Scientist: The target is a ThiJ/PfpI domain protein from Thioalkalivibrio: MSKTILMVVTSHGEIGDGHATGVWFDEFSVPYDRFRKAGFEIKVASPRGGPVPLDPKSLESNHPGPAAVAAQEALDDTIHLDEGMHHDAYAAIFFPGGHGTMFDLPENPHVQRLVAEFLENDKVVGAVCHGPACLVGAMLKDGSPAVKGRKVAAFTNSEEKAVQLDQAVPFLLQDRLAELGGEVETAEDWADHVVVDGKLVTGQNPQSSKSVADAIVRLLREAG

The starting design is a 64-residue minibinder: RRLTKEERLARALLRYVKRRNPALYRRLARLSPRKIAEFYERFVLEYDDADEFEEAIEEYIREN

Predicted starting complex, target first:
């Protein structure tokens, strides 16, 4: 069994008229630290490779400990996501959020392929906040949406309105996942909320990041 | 121009220290990038507490 987790982050750093966005730092750094402490090696990729944008708001008030230094370094030099990456090299794939994900993950052919491959091969797929945008364009071999019939959490319409970006995103993530046949389970705004449906593990918001990572580690330990 | 691995690691540590402790940053920045990256590789994952981590940096500076 592979001891490597593939983490895939957005390369997209801007919404509309220059509103800065990108990776939501805690949604990467907390799972990164939890996975490493559980004994997993981590590969970090992005659609463009190289350094990725961080949402400036995700860095406010955050006083990261030393593990975040390593997380930040990993985000400064991500692997270019390409066709050479396959499910069999990894124990799990994980998608941190940030609004940037809404603009690049849904239509990325490698994201689409990897999500489908992981699910079809009974491998763990994790995502948090807007990271479930990775499910939007993914189609299984039978031509059905990867999310169809699966229970998920995602950044809610209510949370999107609360941050006043509901008119700036290309679609409301909660609505789109439901349209594709996903069973979106929601909690209160900013609640720690994780949905585990077999090997698909999803969290609603930044506050859910630790719980999503811990659920993934539990699943990976049960399989081994 | 792409940074070497040593330059990337040193930059990451220096950026962290500069934000938290500018006085310590100025002292750490006097070491070569190679020495800074060596600290990173050996110690960054050995600490969970920021204050203990900074104390380890202080000790490393005194020894190098």
């Amino acid at each position: 069994m592979s001891k490597t987790i593939l983490m895939v982050v957005t390369s997209h750093g801007e919404i509309g008229d220059g509103h800065a966005t990108g990776v939501w730092f805690d949604e990467f750094s907390v799972p990164y630290d939890r996975f490493r402490k559980a004994g997993f090696e981590i590969k970090v990729a992005s659609p463009r490779g190289g350094p990725v944008p961080l949402d400036p708001k995700s860095l406010e008030s955050n006083h990261p400990g030393p593990a975040a230094v390593a997380a930040q370094e990993a985000l400064d030099d991500t692997i270019h996501l390409d066709e050479g990456m396959h499910h069999d090299a990894y124990a799990a794939i994980f998608f941190p959020g940030g609004h940037g994900t809404m603009f690049d993950l849904p239509e990325n052919p490698h994201v689409q392929r990897l999500v489908a491959e992981f699910l079809e091969n009974d491998k763990v797929v994790g995502a948090v906040c807007h990271g479930p945008a990775c499910l939007v364009g993914a189609m299984l071999k039978d031509g059905s949406p990867a999310v169809k019939g699966r229970k998920v959490a995602a950044f809610t319409n209510s949370e999107e309105k609360a941050v006043q970006l509901d008119q700036a995103v290309p679609f409301l993530l909660q609505d789109r996942l439901a349209e594709l046949g996903g069973e979106v389970e929601t909690a209160e705004d900013w609640a720690d909320h994780v949905v585990v449906d077999g090997k698909l593990v999803t969290g609603q918001n930044p506050q859910s990041s630790k719980s999503v990572a811990d659920a993934i580690v539990r699943l990976l330990r049960e399989a081994g | 121009r792409r940074l070497t691995k040593e330059e990337r690691l040193a930059r990451a540590l220096l950026r962290y220290v500069k934000r938290r402790n500018p006085a310590l940053y100025r002292r750490l920045a006097r070491l070569s990038p190679r020495k800074i990256a060596e600290f990173y590789e050996r110690f960054v994952l050995e600490y969970d507490d920021a204050d203990e981590f900074e104390e380890a940096i202080e000790e490393y500076i005194r020894e190098n």

How does it sit?

Colleague: These structures are all models, so every effect on binding is computed rather than measured. The binder's first helix lies along the target's surface, with R8 forming salt bridges to target E73 and D77, and R15 to D76. Binder Y16 hydrogen-bonds to the backbone of target P64 and joins binder Y40 and V44 against target V69. Farther along the binder, D48 pairs with target K37 and F53 rests on target P66.

Scientist: Is this binder improved by D49→P, in the loop before helix 4?

Colleague: It appears not; predicted binding worsens. The aspartate only grazes target P66, and with proline the binder has no reliable placement. So little contact hardly explains the loss, though proline may restrict the loop's shape.

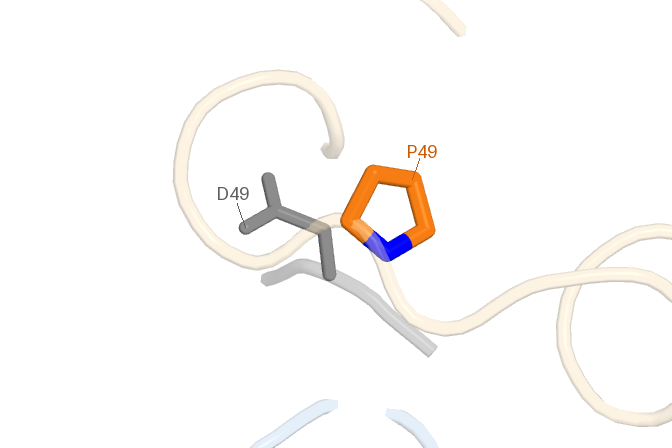
D49→P, with no target residue near enough to draw; close-ups show old side chains in gray, new ones in orange and target residues in blue. The close-ups each come from a single predicted structure, whose polar contacts are dashed; some don't hold up in repeat predictions, and the text doesn't count them.

Scientist: Does L45→Y, in the same loop, weaken binding?

Colleague: No, it greatly strengthens it in the prediction. Leucine scarcely reaches target R36 and A70, while tyrosine packs against both. Its longer, flat side chain probably bridges the gap, and aromatic rings sit well against arginine. This design becomes the baseline.

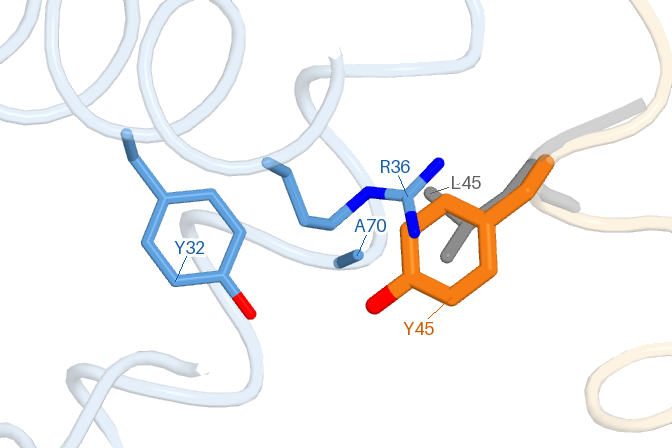
L45→Y beside target Y32, R36 and A70.

Scientist: True or false: compared with the baseline, F53→D in helix 4 changes binding very little.

Colleague: False; modelled binding deteriorates sharply. Phenylalanine covers target P66 and V69, both nonpolar. Aspartate offers a short, charged side chain that probably cannot cover them, and no dependable complex emerges.

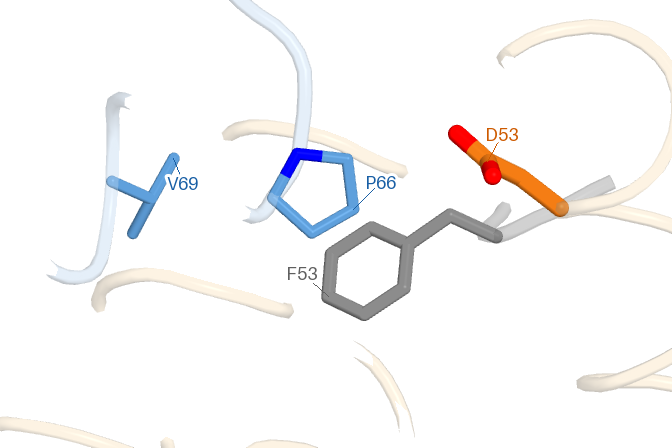
F53→D with target P66 and V69.

Scientist: Is the binder improved by F53→N?

Colleague: It appears not; predicted binding is much worse. The ring's packing on target P66 and V69 again gives way to an uncertain placement. Asparagine is neutral, so charge alone seems not to be the trouble.

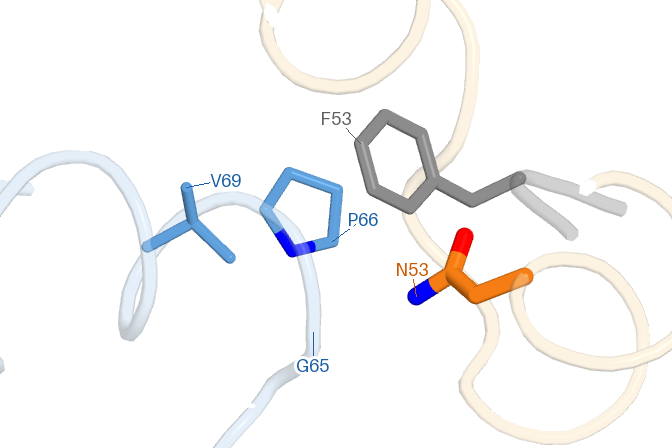
F53→N near target G65, P66 and V69.

Scientist: Does R8→L, in helix 1, weaken binding?

Colleague: Yes, it is predicted to, severely. Arginine pairs with the acidic target residues E73 and D77. Leucine cannot form salt bridges, which may be why the model no longer places the binder with confidence.

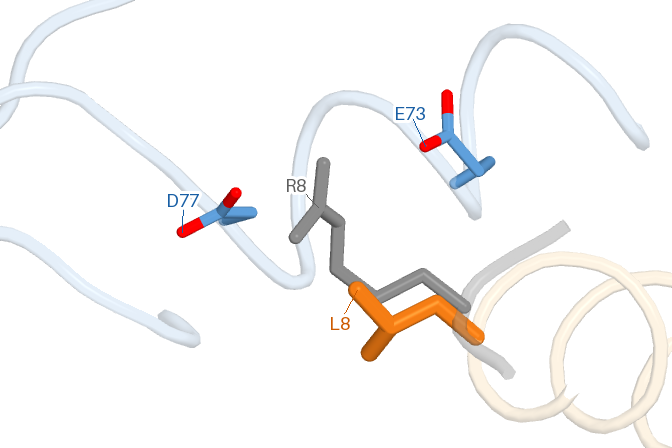
R8→L facing target E73 and D77.

Scientist: True or false: F53→M leaves binding much as it is in the baseline.

Colleague: False; computed binding falls steeply, and the binder's position becomes unclear. Methionine is hydrophobic but flexible, so the surface of target P66 and V69 may need the shape of a rigid ring as well as nonpolar character.

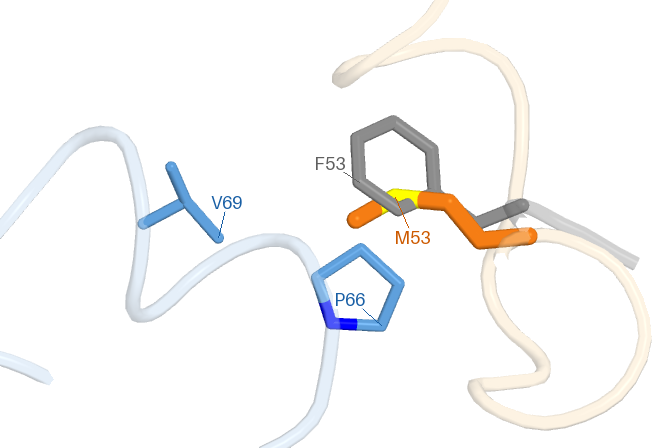
F53→M alongside target P66 and V69.

Scientist: Is the binder improved by F53→Y?

Colleague: It appears not; predicted binding drops heavily. Tyrosine keeps the ring that meets target P66 and V69, yet gives no trustworthy arrangement. Perhaps its hydroxyl lacks room or a partner. The four swaps together suggest a close fit for phenylalanine, which stays.

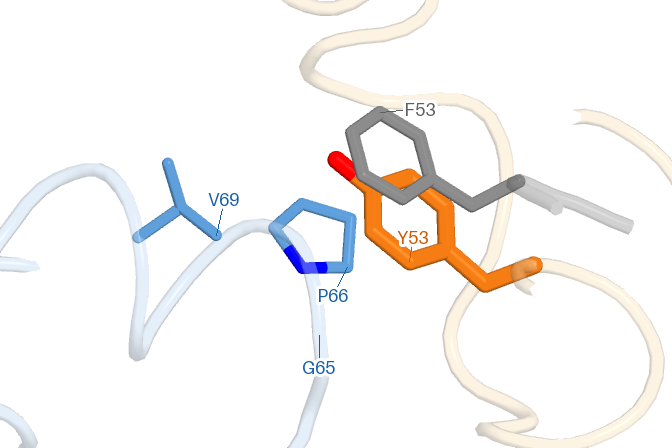
F53→Y next to target G65, P66 and V69.

Scientist: Does D48→V, back in the loop, weaken binding?

Colleague: Yes, the model says it does. Aspartate forms a salt bridge with target K37, whereas valine merely brushes target G65 and P66. That likely gives up a useful charge pair for almost no packing.

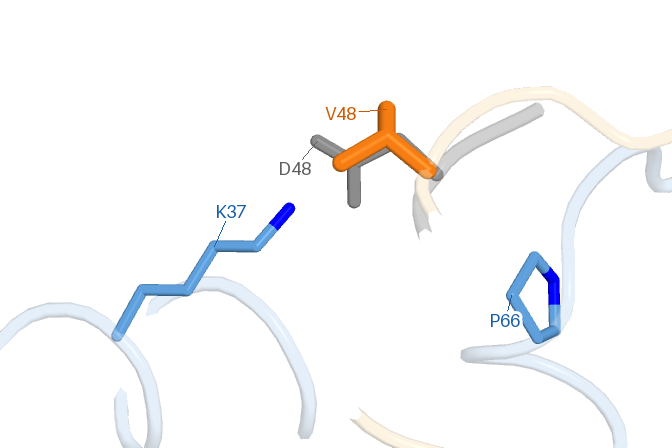
D48→V with target K37 and P66.

Scientist: True or false: D48→Y makes little difference to binding.

Colleague: False; predicted binding deteriorates badly. The salt bridge goes again, and the ring makes only glancing contact with target K37 and P66. Binder Y40 also loses its packing on target A70 and E73, so the extra bulk may disturb the wider fit. D48 stays.

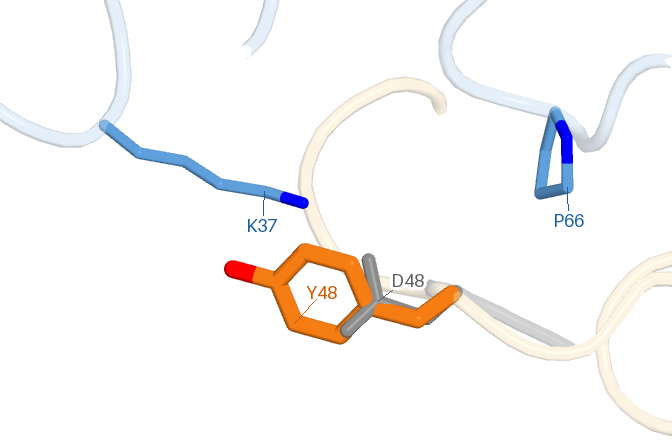
D48→Y near target K37 and P66.

Scientist: Is the binder improved by R20→Y, in helix 1?

Colleague: It appears so, by the prediction. Arginine hardly meets target H63 and P64, but tyrosine packs on both, and histidine and proline rings are good partners for an aromatic face. Binder A50 also gains packing on H63, and binder E54 a hydrogen bond to it. These gains seem to outweigh binder R8 losing target D77 and binder Y16 losing target P66. The new baseline carries Y45 and Y20.

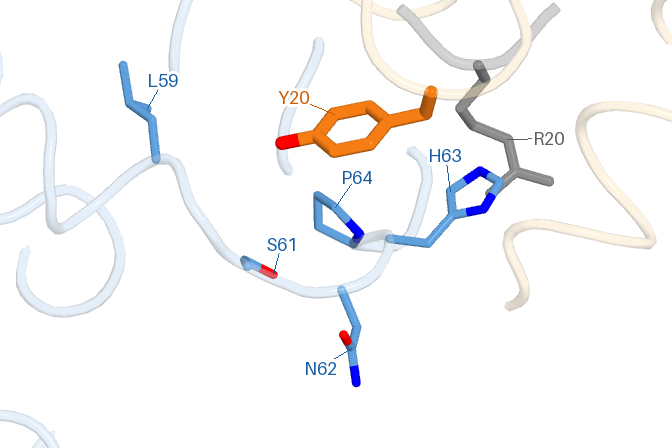
R20→Y by target L59 and the loop residues S61, N62, H63 and P64.

Scientist: Does E54→L, in helix 4, weaken binding?

Colleague: Yes, in the model it does. Glutamate accepts that hydrogen bond from target H63, while leucine makes no lasting contact with the target. Binder Y40 regains packing on target A70, but apparently that cannot make up for the lost polar link.

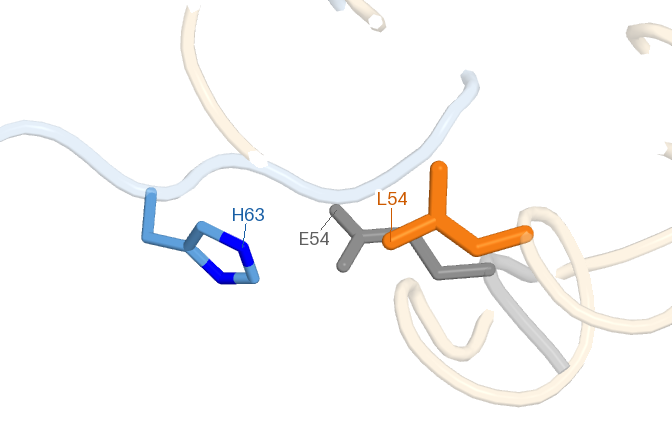
E54→L opposite target H63.

Scientist: True or false: against this baseline, Y16→Q in helix 1 barely changes binding.

Colleague: False; binding is expected to deteriorate. Tyrosine hydrogen-bonds to the backbone of target P64 and packs on P64, G65 and V69. Glutamine instead lies against target A68, V69 and Q72, hydrogen-bonding to Q72. Binder R8 recovers target D77 and binder A12 gains Q72, but binder E54 loses its bond to target H63. The hold on the target's loop seems worth more than the replacement contacts.

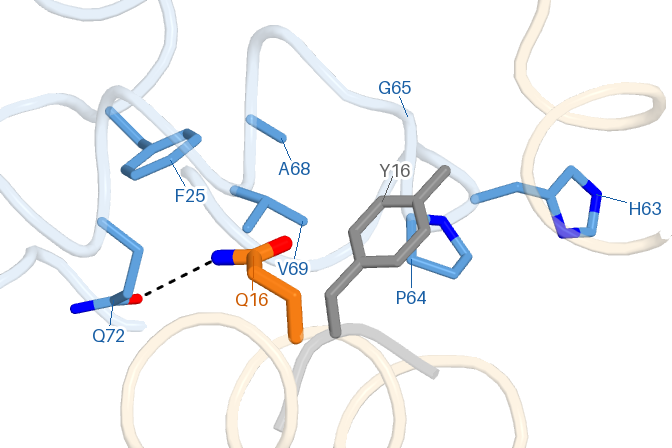
Y16→Q among target residues including P64, G65, A68, V69 and Q72.

Scientist: Is the binder improved by R8→F?

Colleague: It appears not; computed binding is far worse. Phenylalanine packs on target E73, D76 and D77 but sacrifices the salt bridge to E73. As with leucine, a nonpolar side chain seems poorly suited to these carboxylates, even when it touches them.

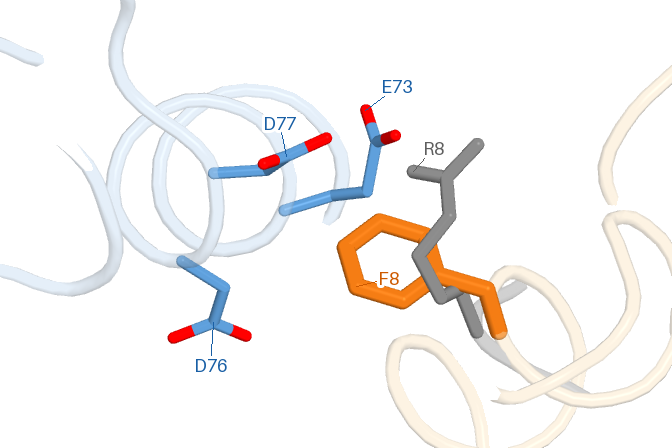
R8→F against target E73, D76 and D77.

Scientist: Does Y40→M, in helix 3, weaken binding?

Colleague: Yes, according to the prediction. Both side chains pack on target V69, but with methionine, binder L13 and V44 lose their contact with it. Binder R2 and R8 gain salt bridges to target D77, evidently not enough to compensate. The ring may help organize the nonpolar cluster around V69, so Y40 stays.

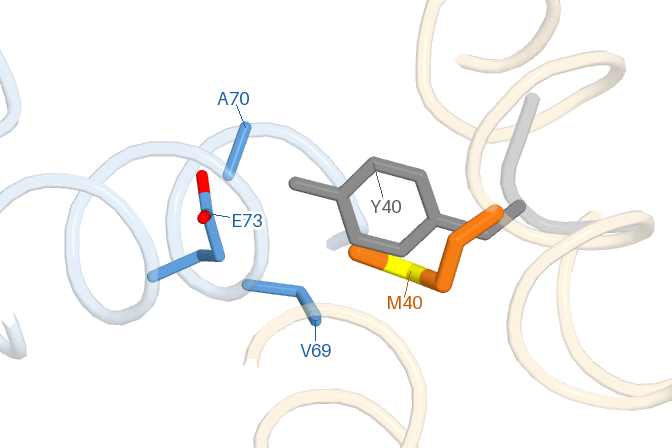
Y40→M with target V69, A70 and E73.

Scientist: True or false: L9→M, in helix 1, has little effect on binding.

Colleague: False; predicted binding improves. Leucine packs on target E73 and methionine only skims it, so the residue's own contacts do not explain the gain. However, binder R2 gains a salt bridge to target D77, and binder R8 gains packing on E73 and D77. The flexible methionine may let these arginines settle against the acidic patch. This swap is kept.

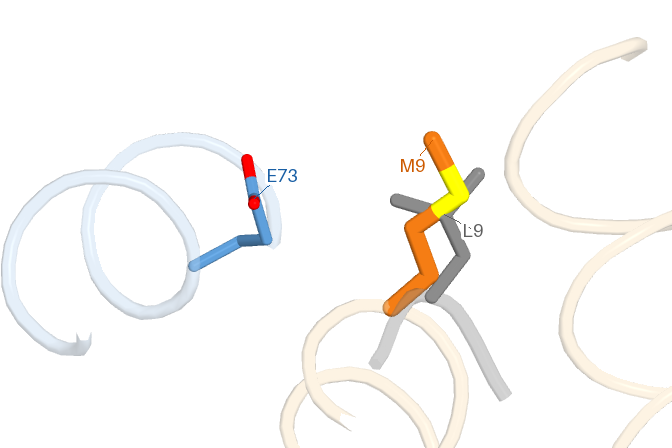
L9→M beside target E73.

Scientist: Which design comes out best overall?

Colleague: The one combining L45→Y, R20→Y and L9→M. It is predicted to bind far better than the start, with a confidently modelled interface: RRLTKEERMARALLRYVKRYNPALYRRLARLSPRKIAEFYERFVYEYDDADEFEEAIEEYIREN

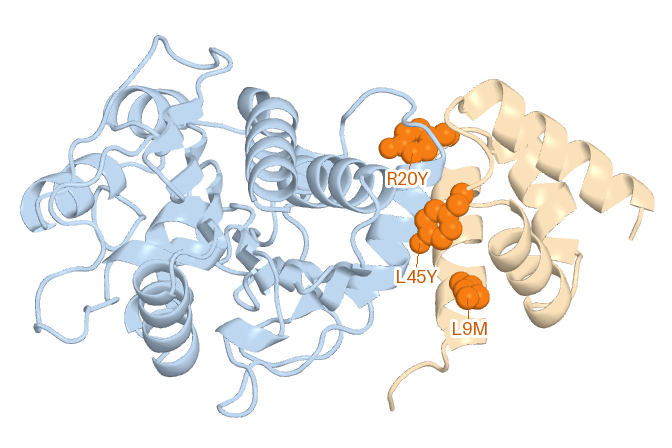
The final complex, with the target in pale blue, the binder in pale orange and the side chains that differ from the start as orange spheres.

Scientist: So what does this target want from a binder?

Colleague: The predictions favor complementary charges around a largely aromatic center. The target's acidic E73, D76 and D77 pair with binder arginines, with R8 supported by R2, R11 and R15, although only R8 is tested by swaps. Methionine does better than leucine next door at position 9. Binder D48 suits target K37, and binder E54 suits target H63.

In the center, the models favor phenylalanine at binder position 53, over target P66 and V69. They favor tyrosine at 16 for the P64 backbone, at 20 for H63 and P64, at 40 for V69, and at 45 for R36 and A70. Both added tyrosines replace residues that only just reach the target.

They argue against trading the charged side chains at 8, 48 or 54 for uncharged, bulky or greasy ones, giving up the rings at 16 or 40, and putting proline at 49. At position 53, even a change as small as adding a hydroxyl is best avoided.